# A helical minibinder against a Pseudomonadota head-tail adaptor protein

This site on a head-tail adaptor protein from Pseudomonadota posed a mixed chemical problem. A helix with exposed leucine and isoleucine lay beside strands and loops where acids and arginines were interspersed with nonpolar side chains. A binder had to cover the greasy surface while accommodating charges of both signs. All structures and binding outcomes described here were computed, and none was measured in the laboratory.

Target sequence: MLDELKDDITRSLTGTLRPAALYRATTIDDGYGNQVPGGWGSPHACEGVRGSYDAQYAGEAGIPRTAARIELLAGTLDMAPERLDKIEIDGGAWLIVEIEVDPAGVLWVCQCSEATP

Starting binder, 70 residues: SELLQQIAEEKETIANLKAGIQRLKNLIRDKFGGAGADPVLKQIALDILARAFGLLARVQKDLAANEARS

The binder met the target with two helices. Its helix 1 ran from the target's Arg18 toward Asp8, while its helix 2 ran back from the target's Leu2 and Leu5 toward Glu71 and Asp54. Each mutant was made from the best design so far and compared with it.

## Along the target's N-terminal helix

The swap L41M left predicted affinity about where it was. Leu41, early in the binder's helix 2, had rested against the target's Leu2 and Leu5. Methionine kept both neighbours and also reached the target's Met1. One flexible nonpolar side chain apparently served as well as another, and leucine stayed.

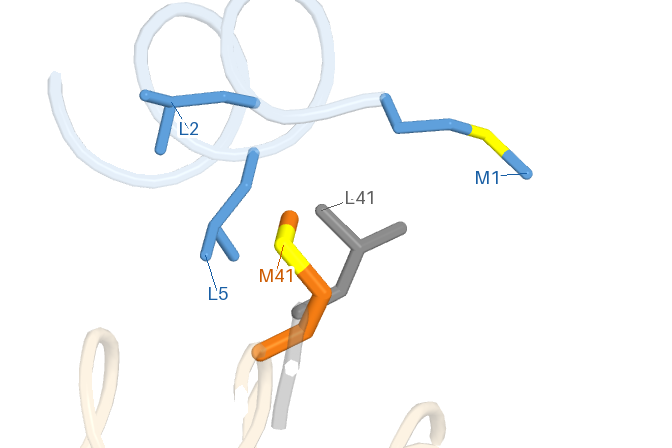
L41M beside the target's Met1, Leu2 and Leu5, with the old side chain in gray, the new one in orange and target residues in blue. Here and below, any dashes link polar atoms that lie close in one sampled model; the discussion ignores those that don't recur across predictions.

With L27D, the mutant came out level in the prediction and was set aside. Leu27 on binder helix 1 had lain across the target's Asp8 and Ile9, whereas aspartate only grazed them and Ser12. Placing a carboxylate near another acid might have been costly. Either this contact mattered little, or new ones elsewhere, such as binder Leu17 against target Leu17, compensated.

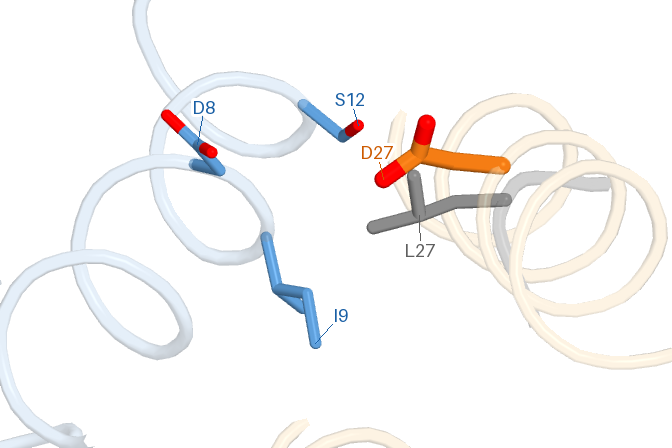
L27D, shown with Asp8, Ile9 and Ser12 of the target.

## Helix 2 over the target's strands and loops

R51S was predicted to bind far more tightly. Arg51, midway along binder helix 2, had only brushed the target's Pro103, but serine formed a hydrogen bond to the target's Asp102. Binder Leu55 and Arg58 also settled against target Glu71, and binder Glu9 gained a salt bridge to target Arg18. A small polar side chain probably let the binder seat more closely. This mutant became the best design so far.

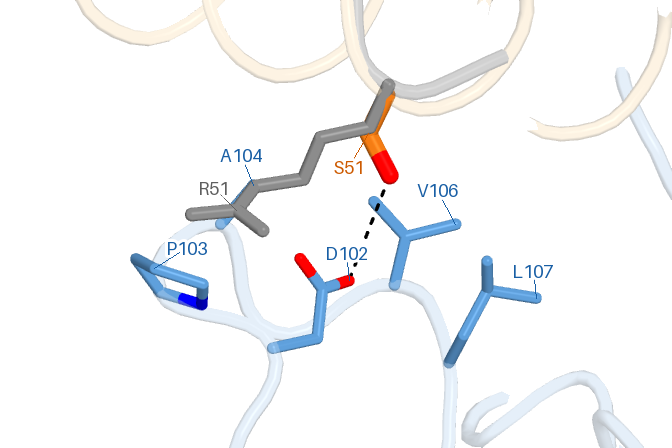
R51S and the target's Asp102, Pro103, Ala104, Val106 and Leu107.

Predicted affinity fell with A52F. The binder's Ala52 had touched target Leu13, and phenylalanine extended that contact to Val106 and Leu107. However, binder Leu55 came away from target Leu17 and Leu107, and binder Glu9 lost its salt bridge. The ring seemed to win its place at its neighbours' expense, and alanine was kept.

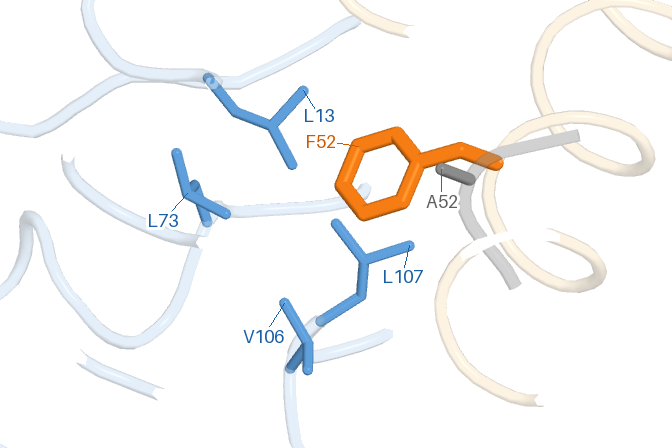
A52F among target residues Leu13, Leu73, Val106 and Leu107.

The D62R mutant came out behind in the prediction and was dropped. In the best design so far, Asp62, late in binder helix 2, lay only loosely against target Arg50, Gly51 and Ser52. Arginine hydrogen-bonded to the Arg50 backbone but brought its positive charge close to that residue's own, and binder Lys61 lost its salt bridge to target Asp54. Those electrostatic costs plausibly outweighed the new bond.

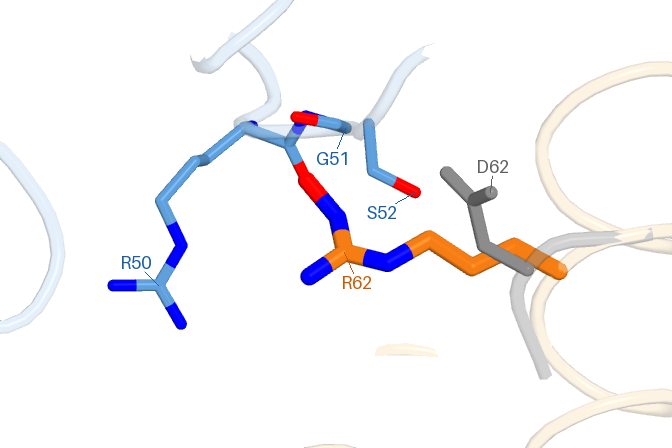
D62R next to the target's Arg50, Gly51 and Ser52.

For R58S, predicted affinity fell steeply. The binder's Arg58 had both leaned on target Glu71 and formed a salt bridge with it, despite the nearby positive charge of target Arg69. Serine, short and neutral, scarcely reached the glutamate. That suggested the pairing was worth much more than any relief from repulsion, and arginine remained.

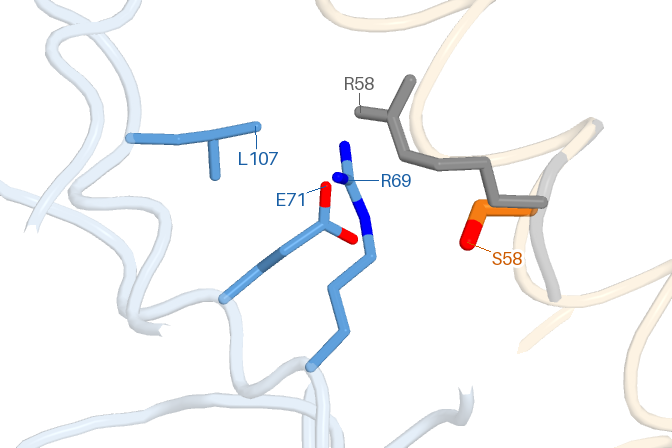
R58S with the target's Arg69, Glu71 and Leu107.

## Around the target's Arg18 and Asp102

T13H came out far behind in the prediction and was not kept. Thr13 on binder helix 1 had made only glancing contact with target Thr16, Leu17 and Arg18. Histidine hydrogen-bonded to Arg18 and the Thr16 backbone, but the binder shifted on the target, and its Glu9 lost hold of Arg18. The larger ring may have been incompatible with the earlier seating, so its new bonds brought no net benefit.

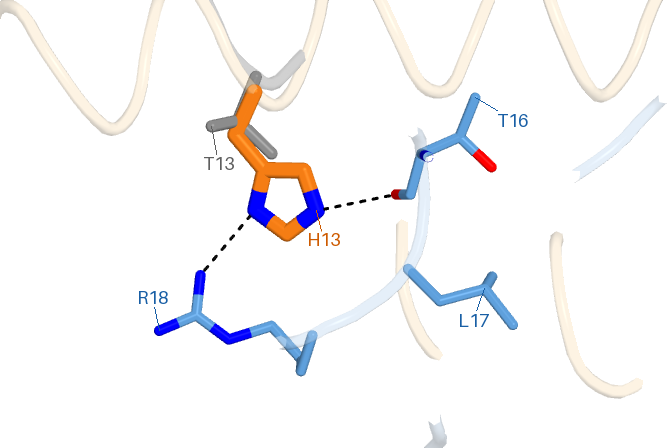
T13H near target Thr16, Leu17 and Arg18, with the old binder laid onto the new pose.

The S51F mutant was predicted to bind much more weakly. Phenylalanine lay against target Leu107 but could not replace the serine's hydrogen bond to target Asp102. Binder Leu55 and Arg58 also lost some of their packing. Like arginine at this position, the ring was probably too bulky for a close approach, though size and hydrogen bonding could not be separated as causes. Serine stayed.

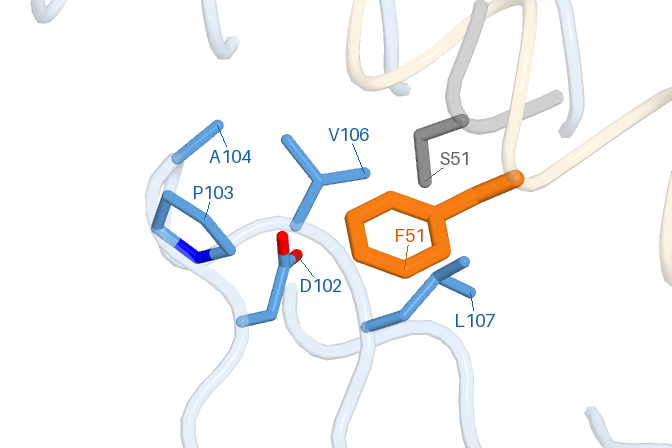
S51F alongside target residues Asp102, Pro103, Ala104, Val106 and Leu107.

## Beside the target's Leu5

F32E made no appreciable difference to predicted affinity. Phe32, at the end of binder helix 1, had rested on target Leu5, while glutamate found no lasting partner on the target. The aromatic contact therefore looked dispensable, but the swap offered no advantage and was not carried forward.

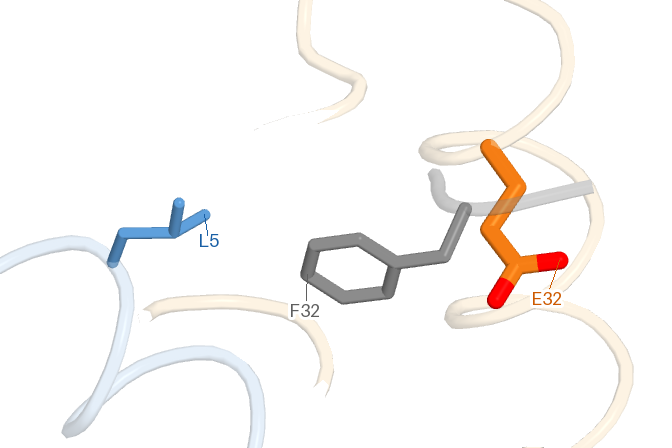
F32E and the target's Leu5.

I44L was predicted to bind about as tightly as the best design so far. Ile44 on binder helix 2 had touched target Leu2, and leucine touched Leu5 instead. Moving the side chain's branch point seemed simply to trade one greasy contact for an equivalent one, and isoleucine was retained.

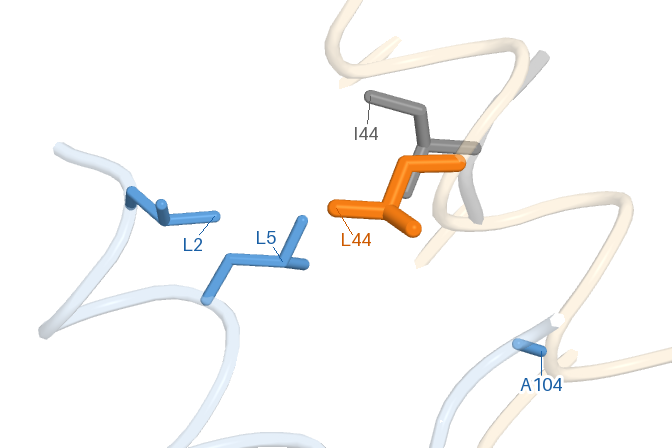
I44L with Leu2, Leu5 and Ala104 of the target.

## Charged side chains on the target's strands

With R58K, the design came out far behind in the prediction. Lysine preserved the salt bridge to target Glu71, but it lay against target Arg69 and no longer against the glutamate. Binder Ser51 also lost its hydrogen bond to target Asp102, and binder Val59 left target Val49. Positive charge alone was evidently insufficient. Arginine, which stayed, may have supplied the needed geometry through its longer reach and flat guanidinium group.

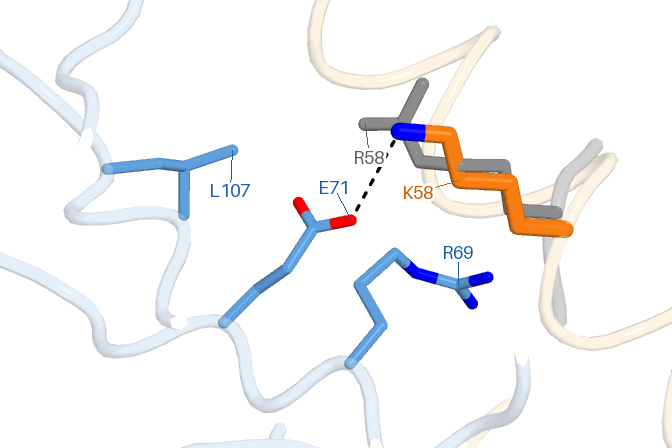
R58K beside target Arg69, Glu71 and Leu107.

Predicted affinity rose with E9N. Glu9 on binder helix 1 had formed a salt bridge with target Arg18 while also sitting against the negatively charged target Asp90. Asparagine held Arg18 through a hydrogen bond and no longer contacted Asp90. A neutral amide probably suited this mixed patch because it kept the partner without the repulsion. The swap was carried forward with R51S.

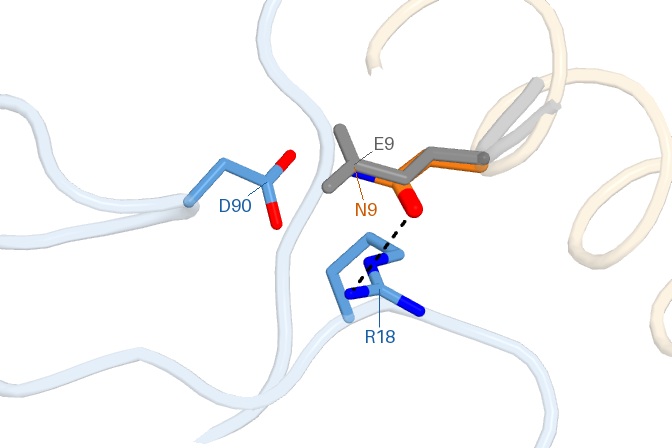
E9N with the target's Arg18 and Asp90.

## The nonpolar face from the target's Met1 to Leu13

The I48A mutant came out ahead in the prediction. Ile48 on binder helix 2 had contacted target Ile9 and Val106, and alanine kept only Ile9. The contacts did not explain the gain, although relief of crowding or alanine's stronger preference for a helix could have contributed. The best design so far now carried E9N+I48A+R51S.

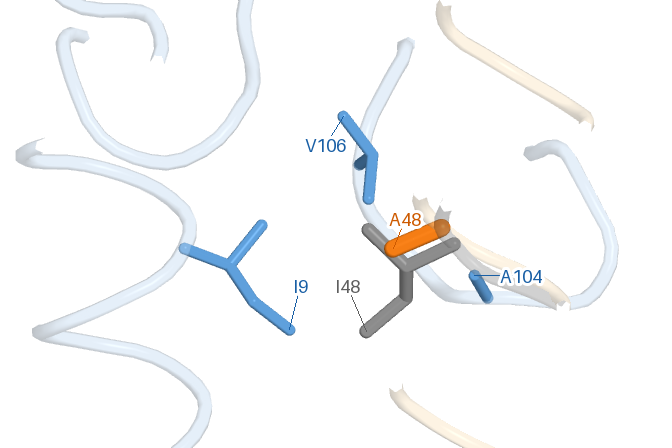
I48A near target residues Ile9, Ala104 and Val106.

Predicted affinity held steady with L24F. Leu24 on binder helix 1 had lain against target Ile9 and Ser12, and phenylalanine reached Leu13 as well. There appeared to be room for a ring here but little reward for covering more surface, and leucine was left in place.

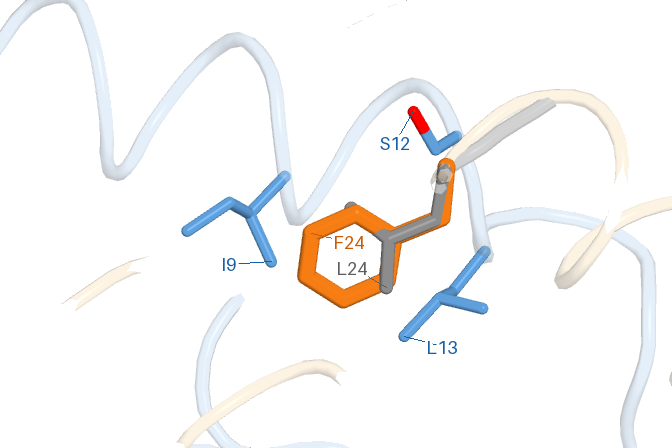
L24F alongside the target's Ile9, Ser12 and Leu13.

L27Y came out roughly even in the prediction and was not adopted. Where the binder's leucine had touched target Asp8 and Ile9, tyrosine lay along Leu5 and Asp8 and hydrogen-bonded to the latter. Binder Lys31 meanwhile lost its salt bridge to that same aspartate, so one polar interaction may merely have replaced another.

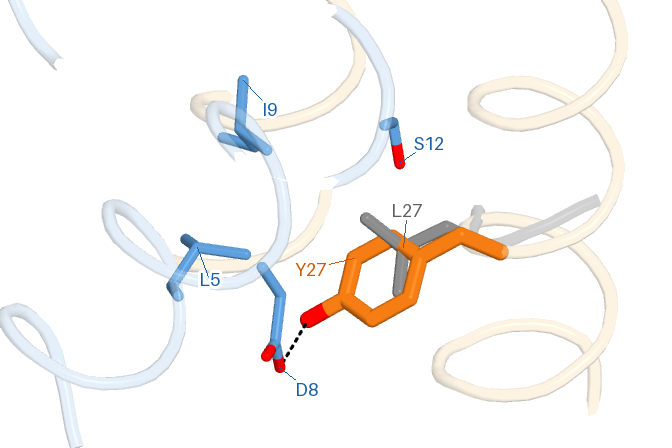
L27Y with target Leu5, Asp8, Ile9 and Ser12.

The L27S swap left predicted binding essentially unchanged. Serine gave up the leucine's packing against target Asp8 and Ile9 and only skimmed Asp8 and Ser12. With acidic, aromatic and small polar side chains all tolerated, binder position 27 seemed to contribute little despite lying in the interface. Leucine stayed.

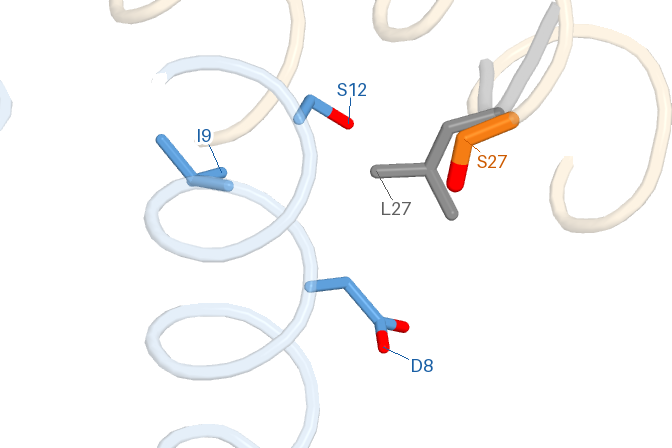
L27S next to Asp8, Ile9 and Ser12 of the target.

L41K was predicted to bind about as well as its parent, which was retained. The binder's leucine had touched target Leu2 and Leu5, while lysine touched Met1 and Leu5. Lysine's hydrocarbon stem can cover nonpolar surface while its charged tip remains in water, which may explain the tolerance at this edge.

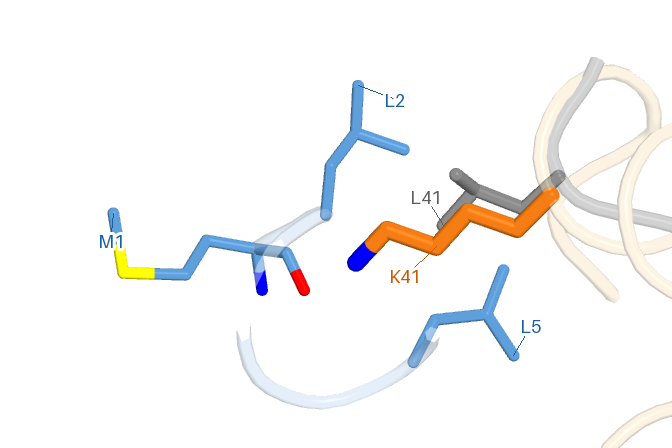
L41K and the target's Met1, Leu2 and Leu5.

With A52W, the design was predicted to bind more weakly. Alanine had contacted just target Leu13, whereas tryptophan also reached Leu17, Leu73 and Leu107 and hydrogen-bonded to Thr16. Elsewhere, binder Gln6 lost its hydrogen bond to target Arg50, and binder Ala45 parted from target Leu5. As with phenylalanine, a large ring probably disturbed the wider fit, and alanine was kept.

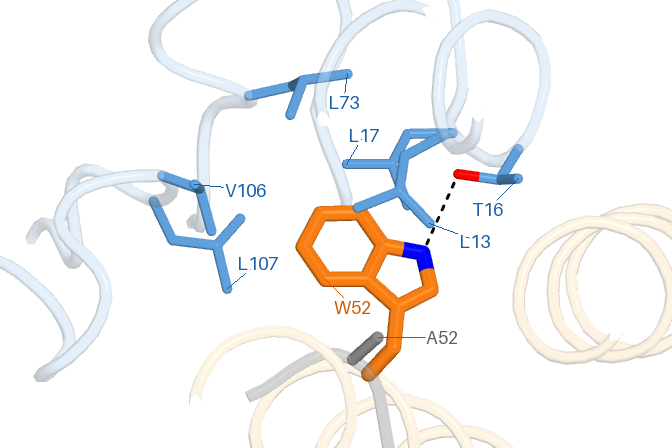
A52W among the target's Leu13, Thr16, Leu17, Leu73, Val106 and Leu107.

## The interface as a whole

The best design overall was E9N+I48A+R51S. It was predicted to bind far more tightly than the starting binder, and its interface was modelled with confidence.

Final sequence: SELLQQIANEKETIANLKAGIQRLKNLIRDKFGGAGADPVLKQIALDALASAFGLLARVQKDLAANEARS

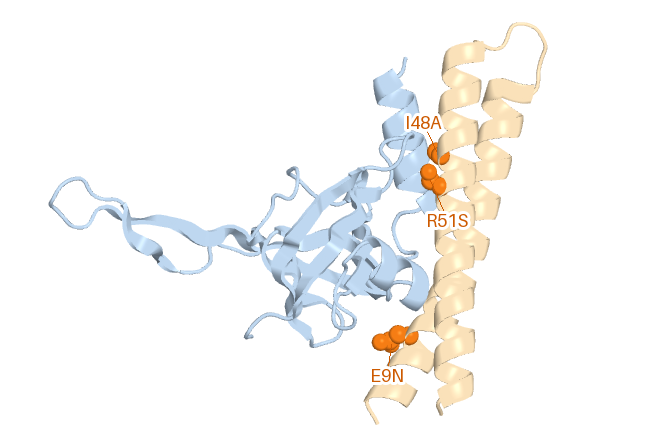
The final complex, with the target in pale blue, the binder in pale orange and the side chains changed by E9N+I48A+R51S as orange spheres.

The predictions were especially sensitive to the stretch of binder helix 2 facing the target's strands and loops. They favored arginine at binder position 58 against target Glu71, with neither lysine nor serine an adequate substitute. They also favored a small hydrogen-bonding serine at 51, facing target Asp102, and alanine at 48 and 52. On binder helix 1, they preferred neutral asparagine at 9, near target Arg18 and Asp90, and threonine over histidine at 13.

Binder Leu55 covered target Leu17, Val49 and Leu107, while binder Glu12 and Lys61 paired with target Arg18 and Asp54, respectively, but these positions were never varied, so their importance remained untested. Binder positions 24, 27, 32, 41 and 44, around the target's N-terminal helix, tolerated each single swap tried.

The changes to avoid, on these predictions, were bulky side chains at binder positions 51 and 52, a ring at 13, and charges placed beside like charges at 9 and 62. Extra contacts from a larger side chain were a poor guide to predicted affinity. The favored binder kept small residues in the middle of helix 2, used a neutral amide where the target's Arg18 neighboured an acid, and held an arginine against the target's Glu71.